A protein surface that mixes nonpolar, polar and charged groups sets a binder two competing tasks: covering the nonpolar groups closely, and replacing the water it strips from the rest with suitable partners. Here that surface belonged to a DUF1284 domain-containing protein from Methanobrevibacter, and the binder was a 76-residue minibinder. All structures and outcomes below were predicted by computation, and none was checked by experiment.

Target sequence: MKIKLRGHHLLCLQGFQGYGYNDSFVKNMTYINNLRKSENTTITITNKADDICRCCPNLKNDLCGNEKQNAEIIKMDNEILSKIDNSKEYDALKLFNETKHIFNSKNSVKDICEDCCWHEKCLFYKNLK

Starting binder sequence: MRNYTKADYELAKRISSRAMARAHREDLTVEEVFRLLARELARRGIDMDDLEFFNEYFRYADDLRVRMGLIPPDEQ

In silico complex, binder last:
């Protein structure tokens, strides 16, 4: 199975507890969170709307929010992607394990997660030292 | 709301595996695979719009992955 993910969703999926914008978004993200845990799943990276964004109510004209908000999200995605190996495709289990080891403290995600509206419900952020 | 059995979850797992194999062959999107899965399960009386089934199926799948050593227990 091939899943398209943008950079910040590599971290957000690890903290997902079923909270989200609406039921459609939550159902889709729950499904994708399951797919990433299969040994036959590969991840392709995008800097555009990905498979999670497709069900997001903030997606408008292929942008996440307005142009300024979308640009800030792309910057966040690129910051995350700059710290992983440059590849076209990744094994999902290996990639998510690698990101867990790279982003292993609150300082390492300071410019990424600190202003996230979900950080109080995100197990990934909460469990960082 | 239906009472679902272990056999229902095993059936759902087999149908999902076939849908994922088809998605690989035909370059299907995640949305297309999800729709195919939902339709096939509905033909067998399993409603993926039932949030209880949906959440329990994925908990069952995570438990199997932990027992197989594919993911650690803290990623259930």
């Amino acid at each position: 199975m091939k899943i398209k993910l943008r950079g910040h969703h590599l971290l957000c999926l690890q903290g997902f507890q079923g909270y989200g914008y609406n039921d459609s978004f939550v159902k889709n993200m729950t499904y994708i969170n399951n797919l990433r845990k299969s040994e036959n799943t590969t991840i392709t990276i995008t800097n555009k709307a990905d498979d999670i964004c497709r069900c997001c109510p903030n997606l408008k004209n292929d942008l996440c929010g307005n142009e300024k908000q979308n640009a800030e999200i792309i910057k966040m995605d690129n910051e995350i992607l700059s710290k992983i190996d440059n590849s076209k495709e990744y094994d999902a289990l290996k990639l998510f394990n690698e990101t867990k080891h790279i982003f292993n403290s609150k300082n390492s995600v300071k410019d990424i997660c600190e202003d996230c509206c979900w950080h109080e419900k995100c197990l990934f952020y909460k469990n960082l030292k | 709301m239906r009472n679902y059995t272990k056999a229902d979850y095993e059936l759902a797992k087999r149908i999902s595996s076939r849908a994922m194999a088809r998605a690989h062959r035909e370059d299907l999107t995640v949305e297309e695979v999800f729709r195919l899965l939902a339709r096939e399960l509905a033909r067998r009386g399993i409603d993926m719009d039932d949030l209880e089934f949906f959440n329990e199926y994925f908990r069952y799948a995570d438990d199997l992955r932990v027992r197989m050593g594919l993911i650690p227990p803290d990623e259930q």

Each step made substitutions in the best binder so far, called the parent, and compared the variant with it. The starting design had no reliably predicted position on the target.

## Step 1: E31V

E31V replaced an acid in the binder's second helix, with no assignable contacts, by a small nonpolar side chain. The variant scored below the parent and was discarded. Its placement was also uncertain, so contacts offered no explanation.

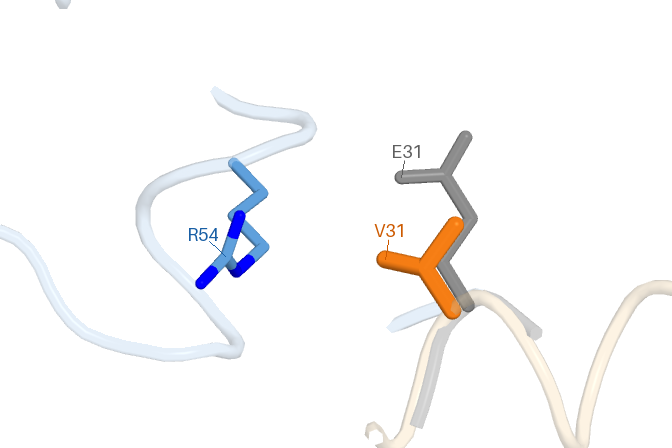
E31V is shown near target R54, with the old side chain in gray, the new one in orange and target residues in blue. In every panel, a dashed line is a polar contact in that particular model; the description keeps to bonds found in a majority of the models.

## Step 2: D49E, F58Y, D62I

D49E lengthened a loop acid, while in the third helix F58Y added a hydroxyl and D62I removed a charge. None of the old residues had a known partner. Computed binding went down, and the variant, still without a dependable placement, was dropped.

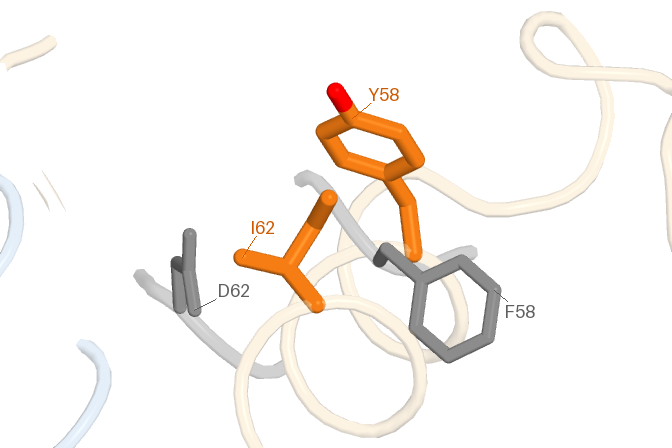
F58Y and D62I are shown with the old binder laid onto the new pose, and no target residue is near enough to be drawn.

## Step 3: D62K

D62K reversed a charge in the third helix, where the parent's contacts were unknown. This variant was inferior by the score. No trustworthy complex emerged to show why, and the aspartate stayed.

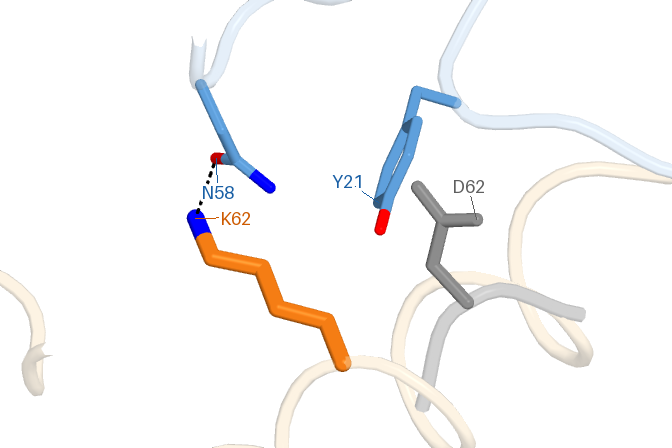
D62K is shown with target Y21 and N58, the old binder overlaid on the new pose.

## Step 4: M20L, D49Y, D62W

M20L put a branched side chain in the first helix, and D49Y and D62W exchanged acids for aromatic rings, all at positions without established contacts. The result was expected to be a weaker binder and was set aside. The added nonpolar surface had not defined a binding mode.

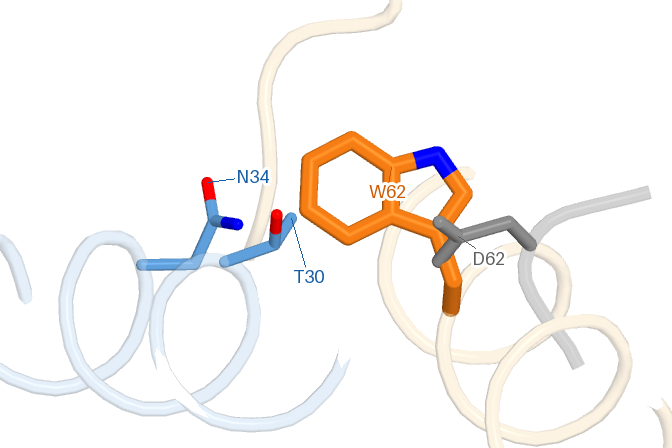
D62W is shown with target T30 and N34, the old binder overlaid on the new pose.

## Step 5: E31N

E31N substituted a shorter, neutral amide for the glutamate, whose partners remained unknown. It scored below the parent and was not kept. Like valine, asparagine left the binder's position unresolved.

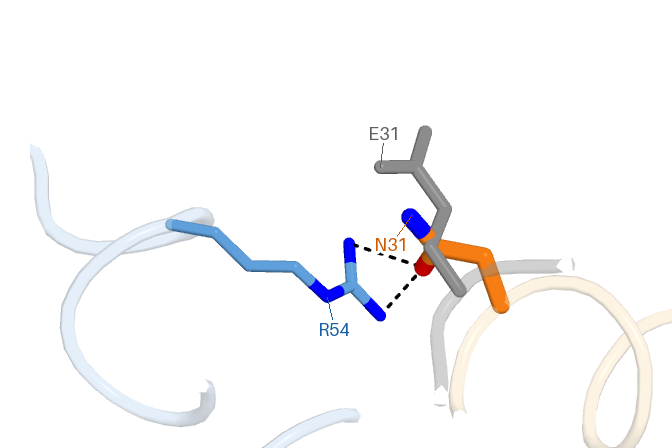
E31N is shown near target R54.

## Step 6: M20F, E31R, E75L

M20F introduced a ring, E31R reversed a charge, and E75L removed an acid from the binder's tail. No contacts could be assigned to the original residues. Computed binding fell, with no credible interface to interpret, and the parent stood.

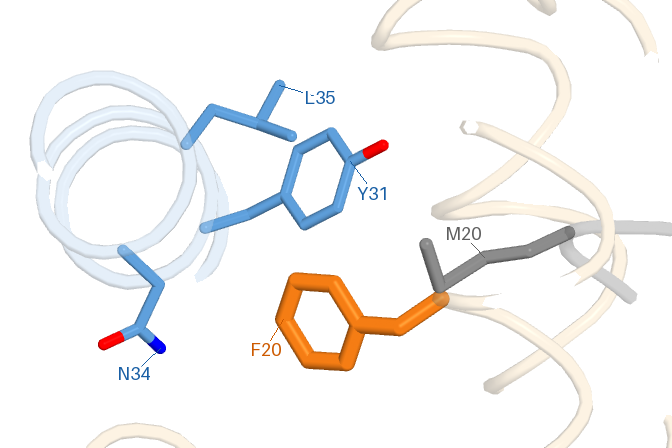
M20F is shown with target Y31, N34 and L35, the old binder overlaid on the new pose.

## Step 7: V30L, F54Y, E75D

V30L enlarged a side chain in the second helix, F54Y added a hydroxyl in the third, and E75D shortened the tail acid, again without known partners. Conservative as these substitutions were, the variant was inferior by the score and was rejected. Its docking remained uncertain.

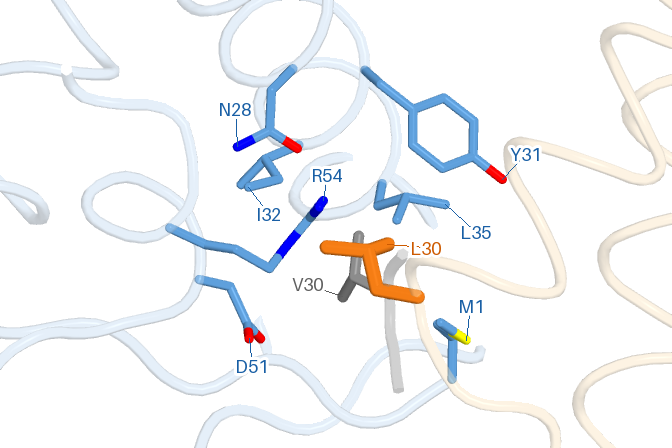
V30L is shown with target M1, N28, Y31, I32, L35, D51 and R54.

## Step 8: R65G

R65G removed a third-helix side chain whose contacts were undetermined. The variant scored below the parent, so the arginine was retained. Glycine tends to destabilize helices, but without a reliable complex the cause remained open.

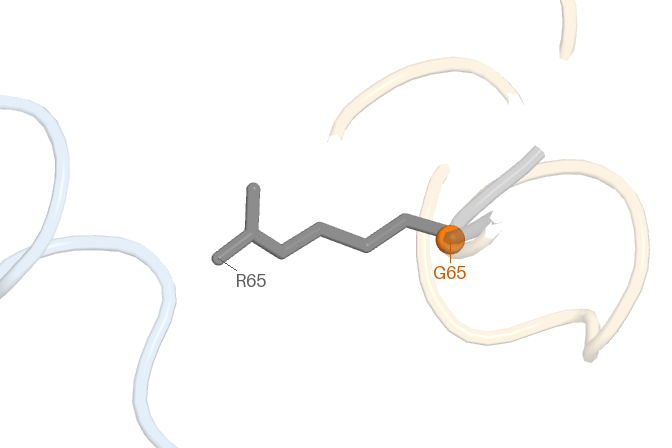
R65G is shown with the old binder overlaid on the new pose, and no target residue lies within drawing range.

## Step 9: E31D, V33L

In the second helix, E31D shortened an acid and V33L enlarged a nonpolar side chain. Neither old residue had a defined partner. The variant scored far above the parent and replaced it.

The binder now had a well-defined placement. Its D31 lay against target R54 and formed a salt bridge with it, while its L33 packed against target M1 and L35. Leucine plausibly reached a nonpolar patch that valine covered poorly. Since glutamate carries the same charge as aspartate, any benefit at position 31 probably involved geometry as well. The two contributions could not be separated.

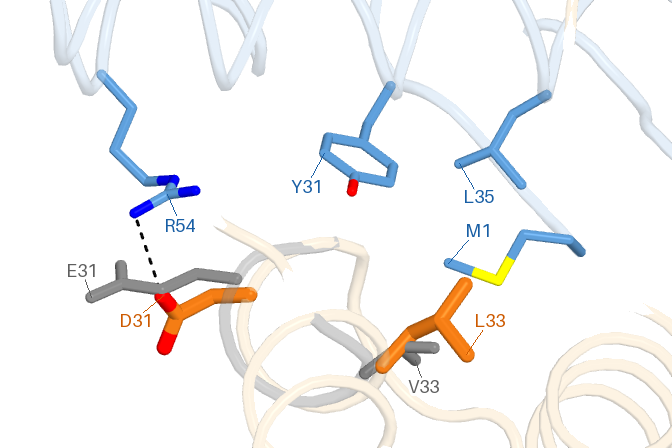
V33L and E31D are shown with target M1, Y31, L35 and R54.

## Step 10: L37E, F54M, E56A

L37E put an acid in the second helix, and F54M and E56A altered the third. Of the old residues, only F54 had a persistent contact, against target Y31. Computed binding went up, and all three substitutions were carried forward.

Binder E37 formed a hydrogen bond to target Y31, M54 rested on target T30, and A56 made no lasting contact. Binder V30 and L33 gained packing against target Y31, and V30 also met target L35 while leaving I3. Binder F34 lost target I32 and L35. A carboxylate suits a tyrosine hydroxyl, so the new bond may have helped, although the repacking could have mattered as much.

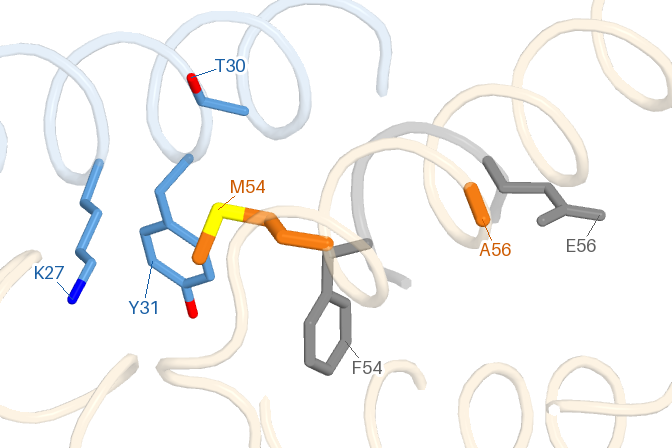
F54M and E56A are shown with target K27, T30 and Y31.

## Step 11: L28M, F34L, Q76L

L28M and Q76L changed loop residues that only grazed target M1 and N127, respectively. F34L removed a second-helix ring that lay against target Y31. The variant was expected to be a weaker binder and was dropped.

Binder M28 still grazed target M1, L76 had no stable partner, and L34 stayed against target Y31. Binder M54 lost target T30, while L51 gained packing on target K27, and D74 and E75 formed salt bridges to target K100 and R36. These gains evidently did not compensate. Leucine may have covered the tyrosine less well than phenylalanine, though this was not tested alone.

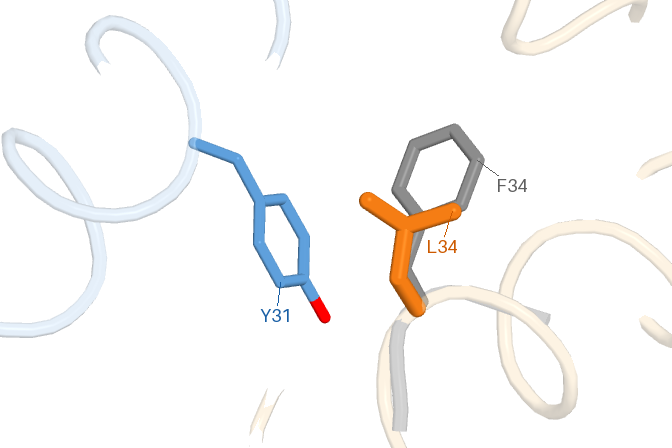
F34L is shown with target Y31.

## Step 12: D31L, F34E, R65G

D31L removed the acid paired with target R54, and F34E put a charge in place of the ring on target Y31. R65G deleted a side chain that hydrogen-bonded to target N34 and to the backbone of N34 and K37, and also lay along K37. Computed binding dropped sharply, and the parent was kept.

Binder L31 and E34 still touched target R54 and Y31, but the salt bridge was gone and G65 held nothing. Binder V30 and M54 lost target L35 and T30, although D49 gained a salt bridge to target K27. Losing polar anchors and placing a charge against a ring could each have been costly.

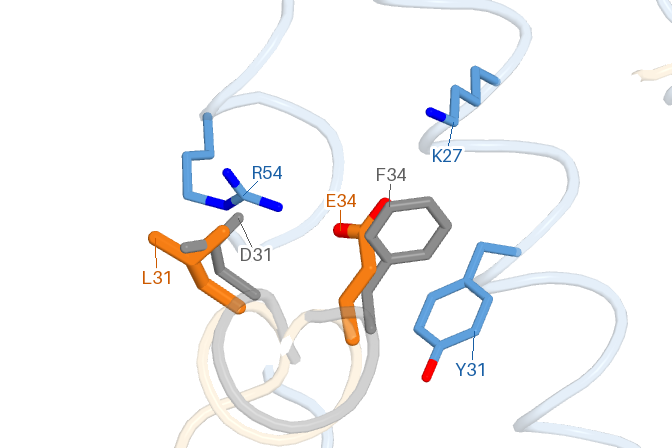
F34E and D31L are shown with target K27, Y31 and R54.

## Step 13: L51R, F58L, R59D

L51R, F58L and R59D all fell in the third helix. Binder L51 had brushed target V26, K27 and T30, F58 had packed against target T30, Y31 and N34, and R59 had no regular partner. The variant was far inferior by the score and was discarded.

It could no longer be placed with confidence. Leucine may have underfilled the space of the ring, or arginine may have been repelled by target K27, but neither effect was isolated.

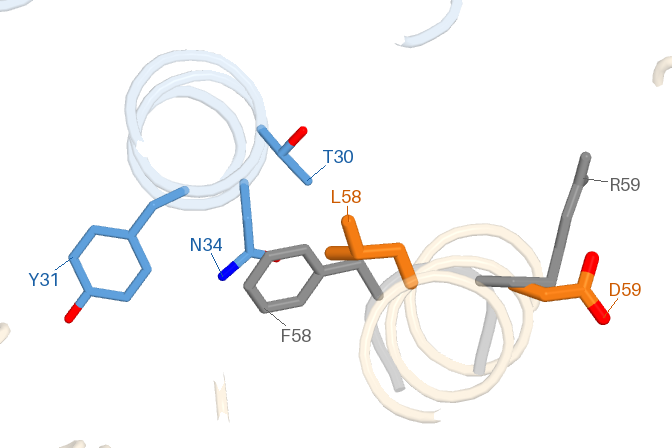
F58L and R59D are shown with target T30, Y31 and N34, the variant overlaid on the earlier design's pose.

## Step 14: L28M, D31K, E75K

L28M and E75K altered loop residues in marginal contact with target M1 and K100, and D31K reversed the charge paired with target R54. The variant scored far below the parent and was rejected.

No dependable binding mode remained. Both new lysines replaced acids near positive target residues, making repulsion a reasonable inference, particularly at position 31, where a salt bridge had existed.

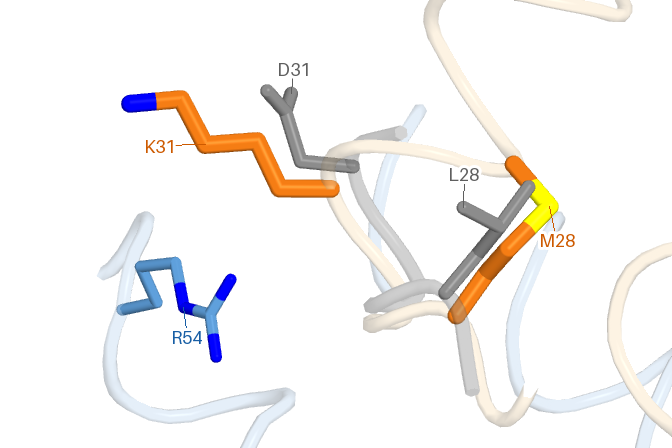
D31K and L28M are shown with target R54.

## Step 15: M48F

M48F exchanged a flexible loop side chain, which packed against target Y31, for an aromatic one. The variant was superior by the score and became the parent.

Binder F48 kept the contact with target Y31. Nearby, binder D49 gained a salt bridge to target K27, and L51 settled against target T30. As the only substitution, M48F accounted for the improvement, probably because a rigid ring fitted the tyrosine better and helped seat the neighboring residues.

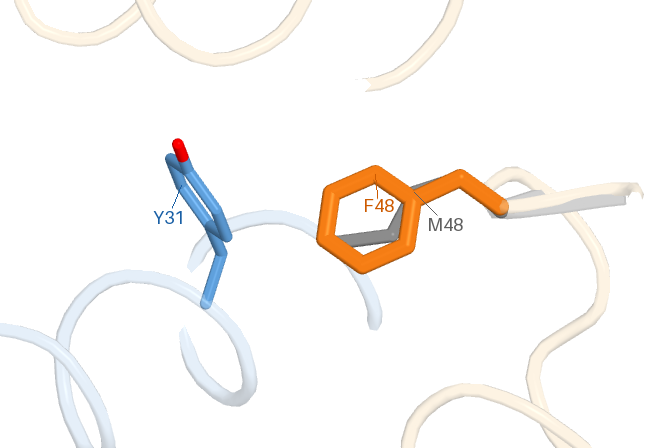
M48F is shown with target Y31.

## Step 16: V30K, L33E, F58W

V30K and L33E placed charges in the second helix, where both old residues had packed against target M1, Y31 and L35, and V30 also against I32 and D51. F58W enlarged the ring lying on target T30, Y31 and N34. The variant was expected to be a much weaker binder and was not retained.

The predicted complex lost its definition. Burying charges on a largely nonpolar patch was a likely cause, although tryptophan might also have been too bulky.

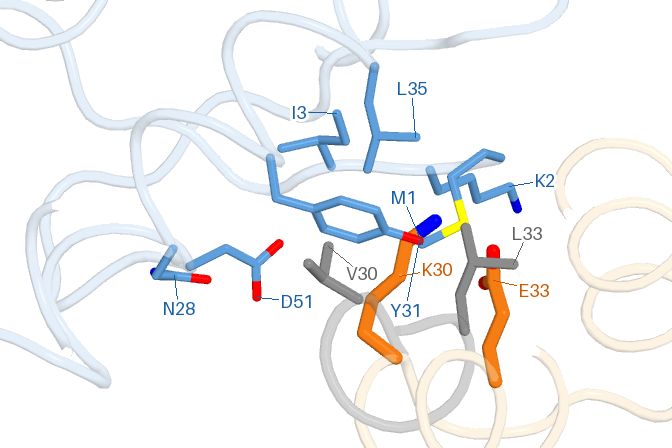
V30K and L33E are shown with target M1, K2, I3, N28, Y31, L35 and D51, the variant overlaid on the earlier design's pose.

## Step 17: F58Q

F58Q alone replaced the ring resting on target T30, Y31 and N34 with a polar amide. Computed binding went down steeply, and phenylalanine stayed.

Binder Q58 only skimmed target T30, N33, N34 and K37. Binder M20 and V30 lost target M1 and L35, and D49 lost a backbone hydrogen bond with target K27. New packing of binder L51 and M54 against target V26 and Y31 did not make up the deficit. The phenyl ring thus appeared to support the wider interface, even though its target neighbors carried polar groups.

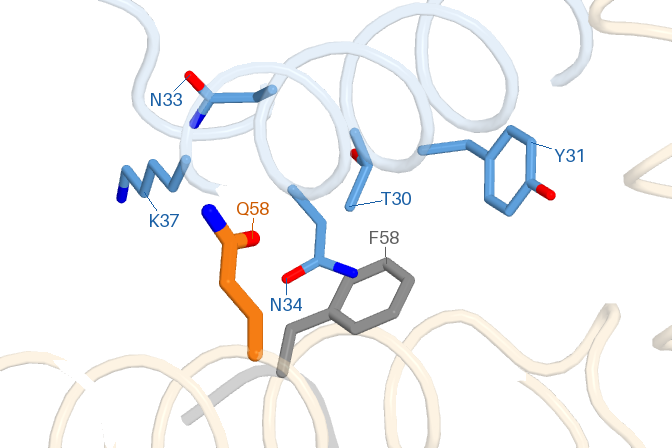
F58Q is shown with target T30, Y31, N33, N34 and K37.

## Step 18: F34M, D49Q, M54P

F34M changed a residue that packed against target Y31 and shared a backbone hydrogen bond with it. D49Q neutralized the acid that held target K27 through packing, a salt bridge and a backbone hydrogen bond. M54P put proline in the third helix, where methionine had touched target T30. The variant scored far below the parent and was abandoned.

Its position on the target became uncertain. Proline may have distorted the helix, but the loss of the ring or the charge could also have contributed.

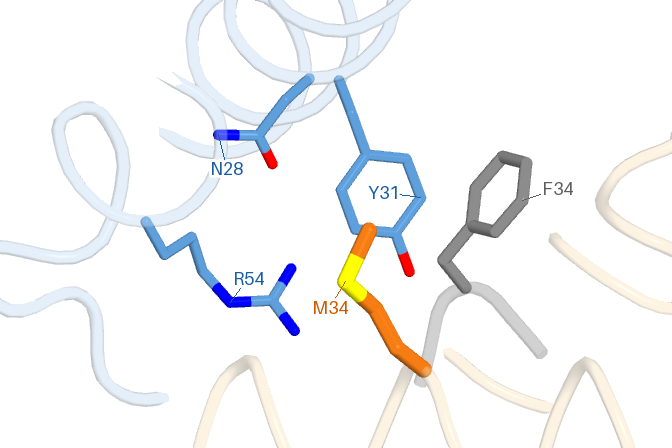
F34M is shown with target N28, Y31 and R54.

## What the predictions favored

The best design overall came from step 15 and carried E31D, V33L, L37E, M48F, F54M and E56A. It scored far above the starting design and had a confidently predicted interface.

Final binder sequence: MRNYTKADYELAKRISSRAMARAHREDLTVDELFRLEARELARRGIDFDDLEFMNAYFRYADDLRVRMGLIPPDEQ

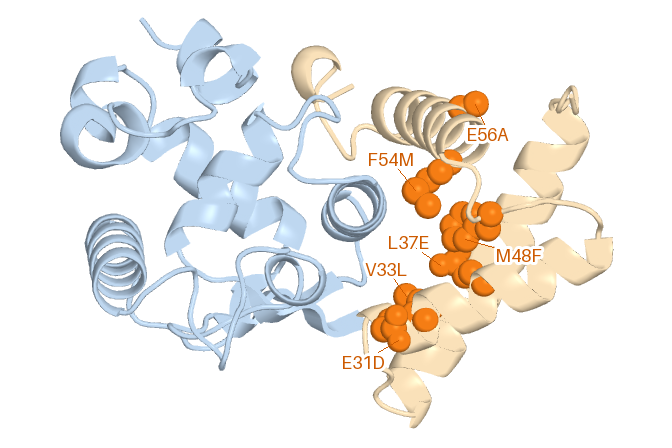
The final complex is shown with the target in pale blue, the binder in pale orange and the side chains that differ from the start as orange spheres.

The predictions favored a nonpolar enclosure around target Y31, formed by binder V30, L33, F34, F48 and F58, with E37 supplying a hydrogen bond. Single substitutions supported phenylalanine over methionine at position 48 and over glutamine at 58. Binder M20, V30 and L33 covered target M1 and L35 with nonpolar side chains, while L51 and M54 covered target T30.

Around this center, acids met the target's positive charges: binder D31 with target R54, D49 with K27, D62 with K37 and E75 with K100. Binder R65 added hydrogen bonds at target N34 and K37, and L70 and I71 lay against target E39 and K37.

The predictions argued most directly against exchanging F58 for a polar amide. On evidence from combined substitutions, they also disfavored charges at binder positions 30, 33 and 34, loss of the F34 ring, removal or reversal of the acids facing target R54 and K27, and glycine or proline in the third helix.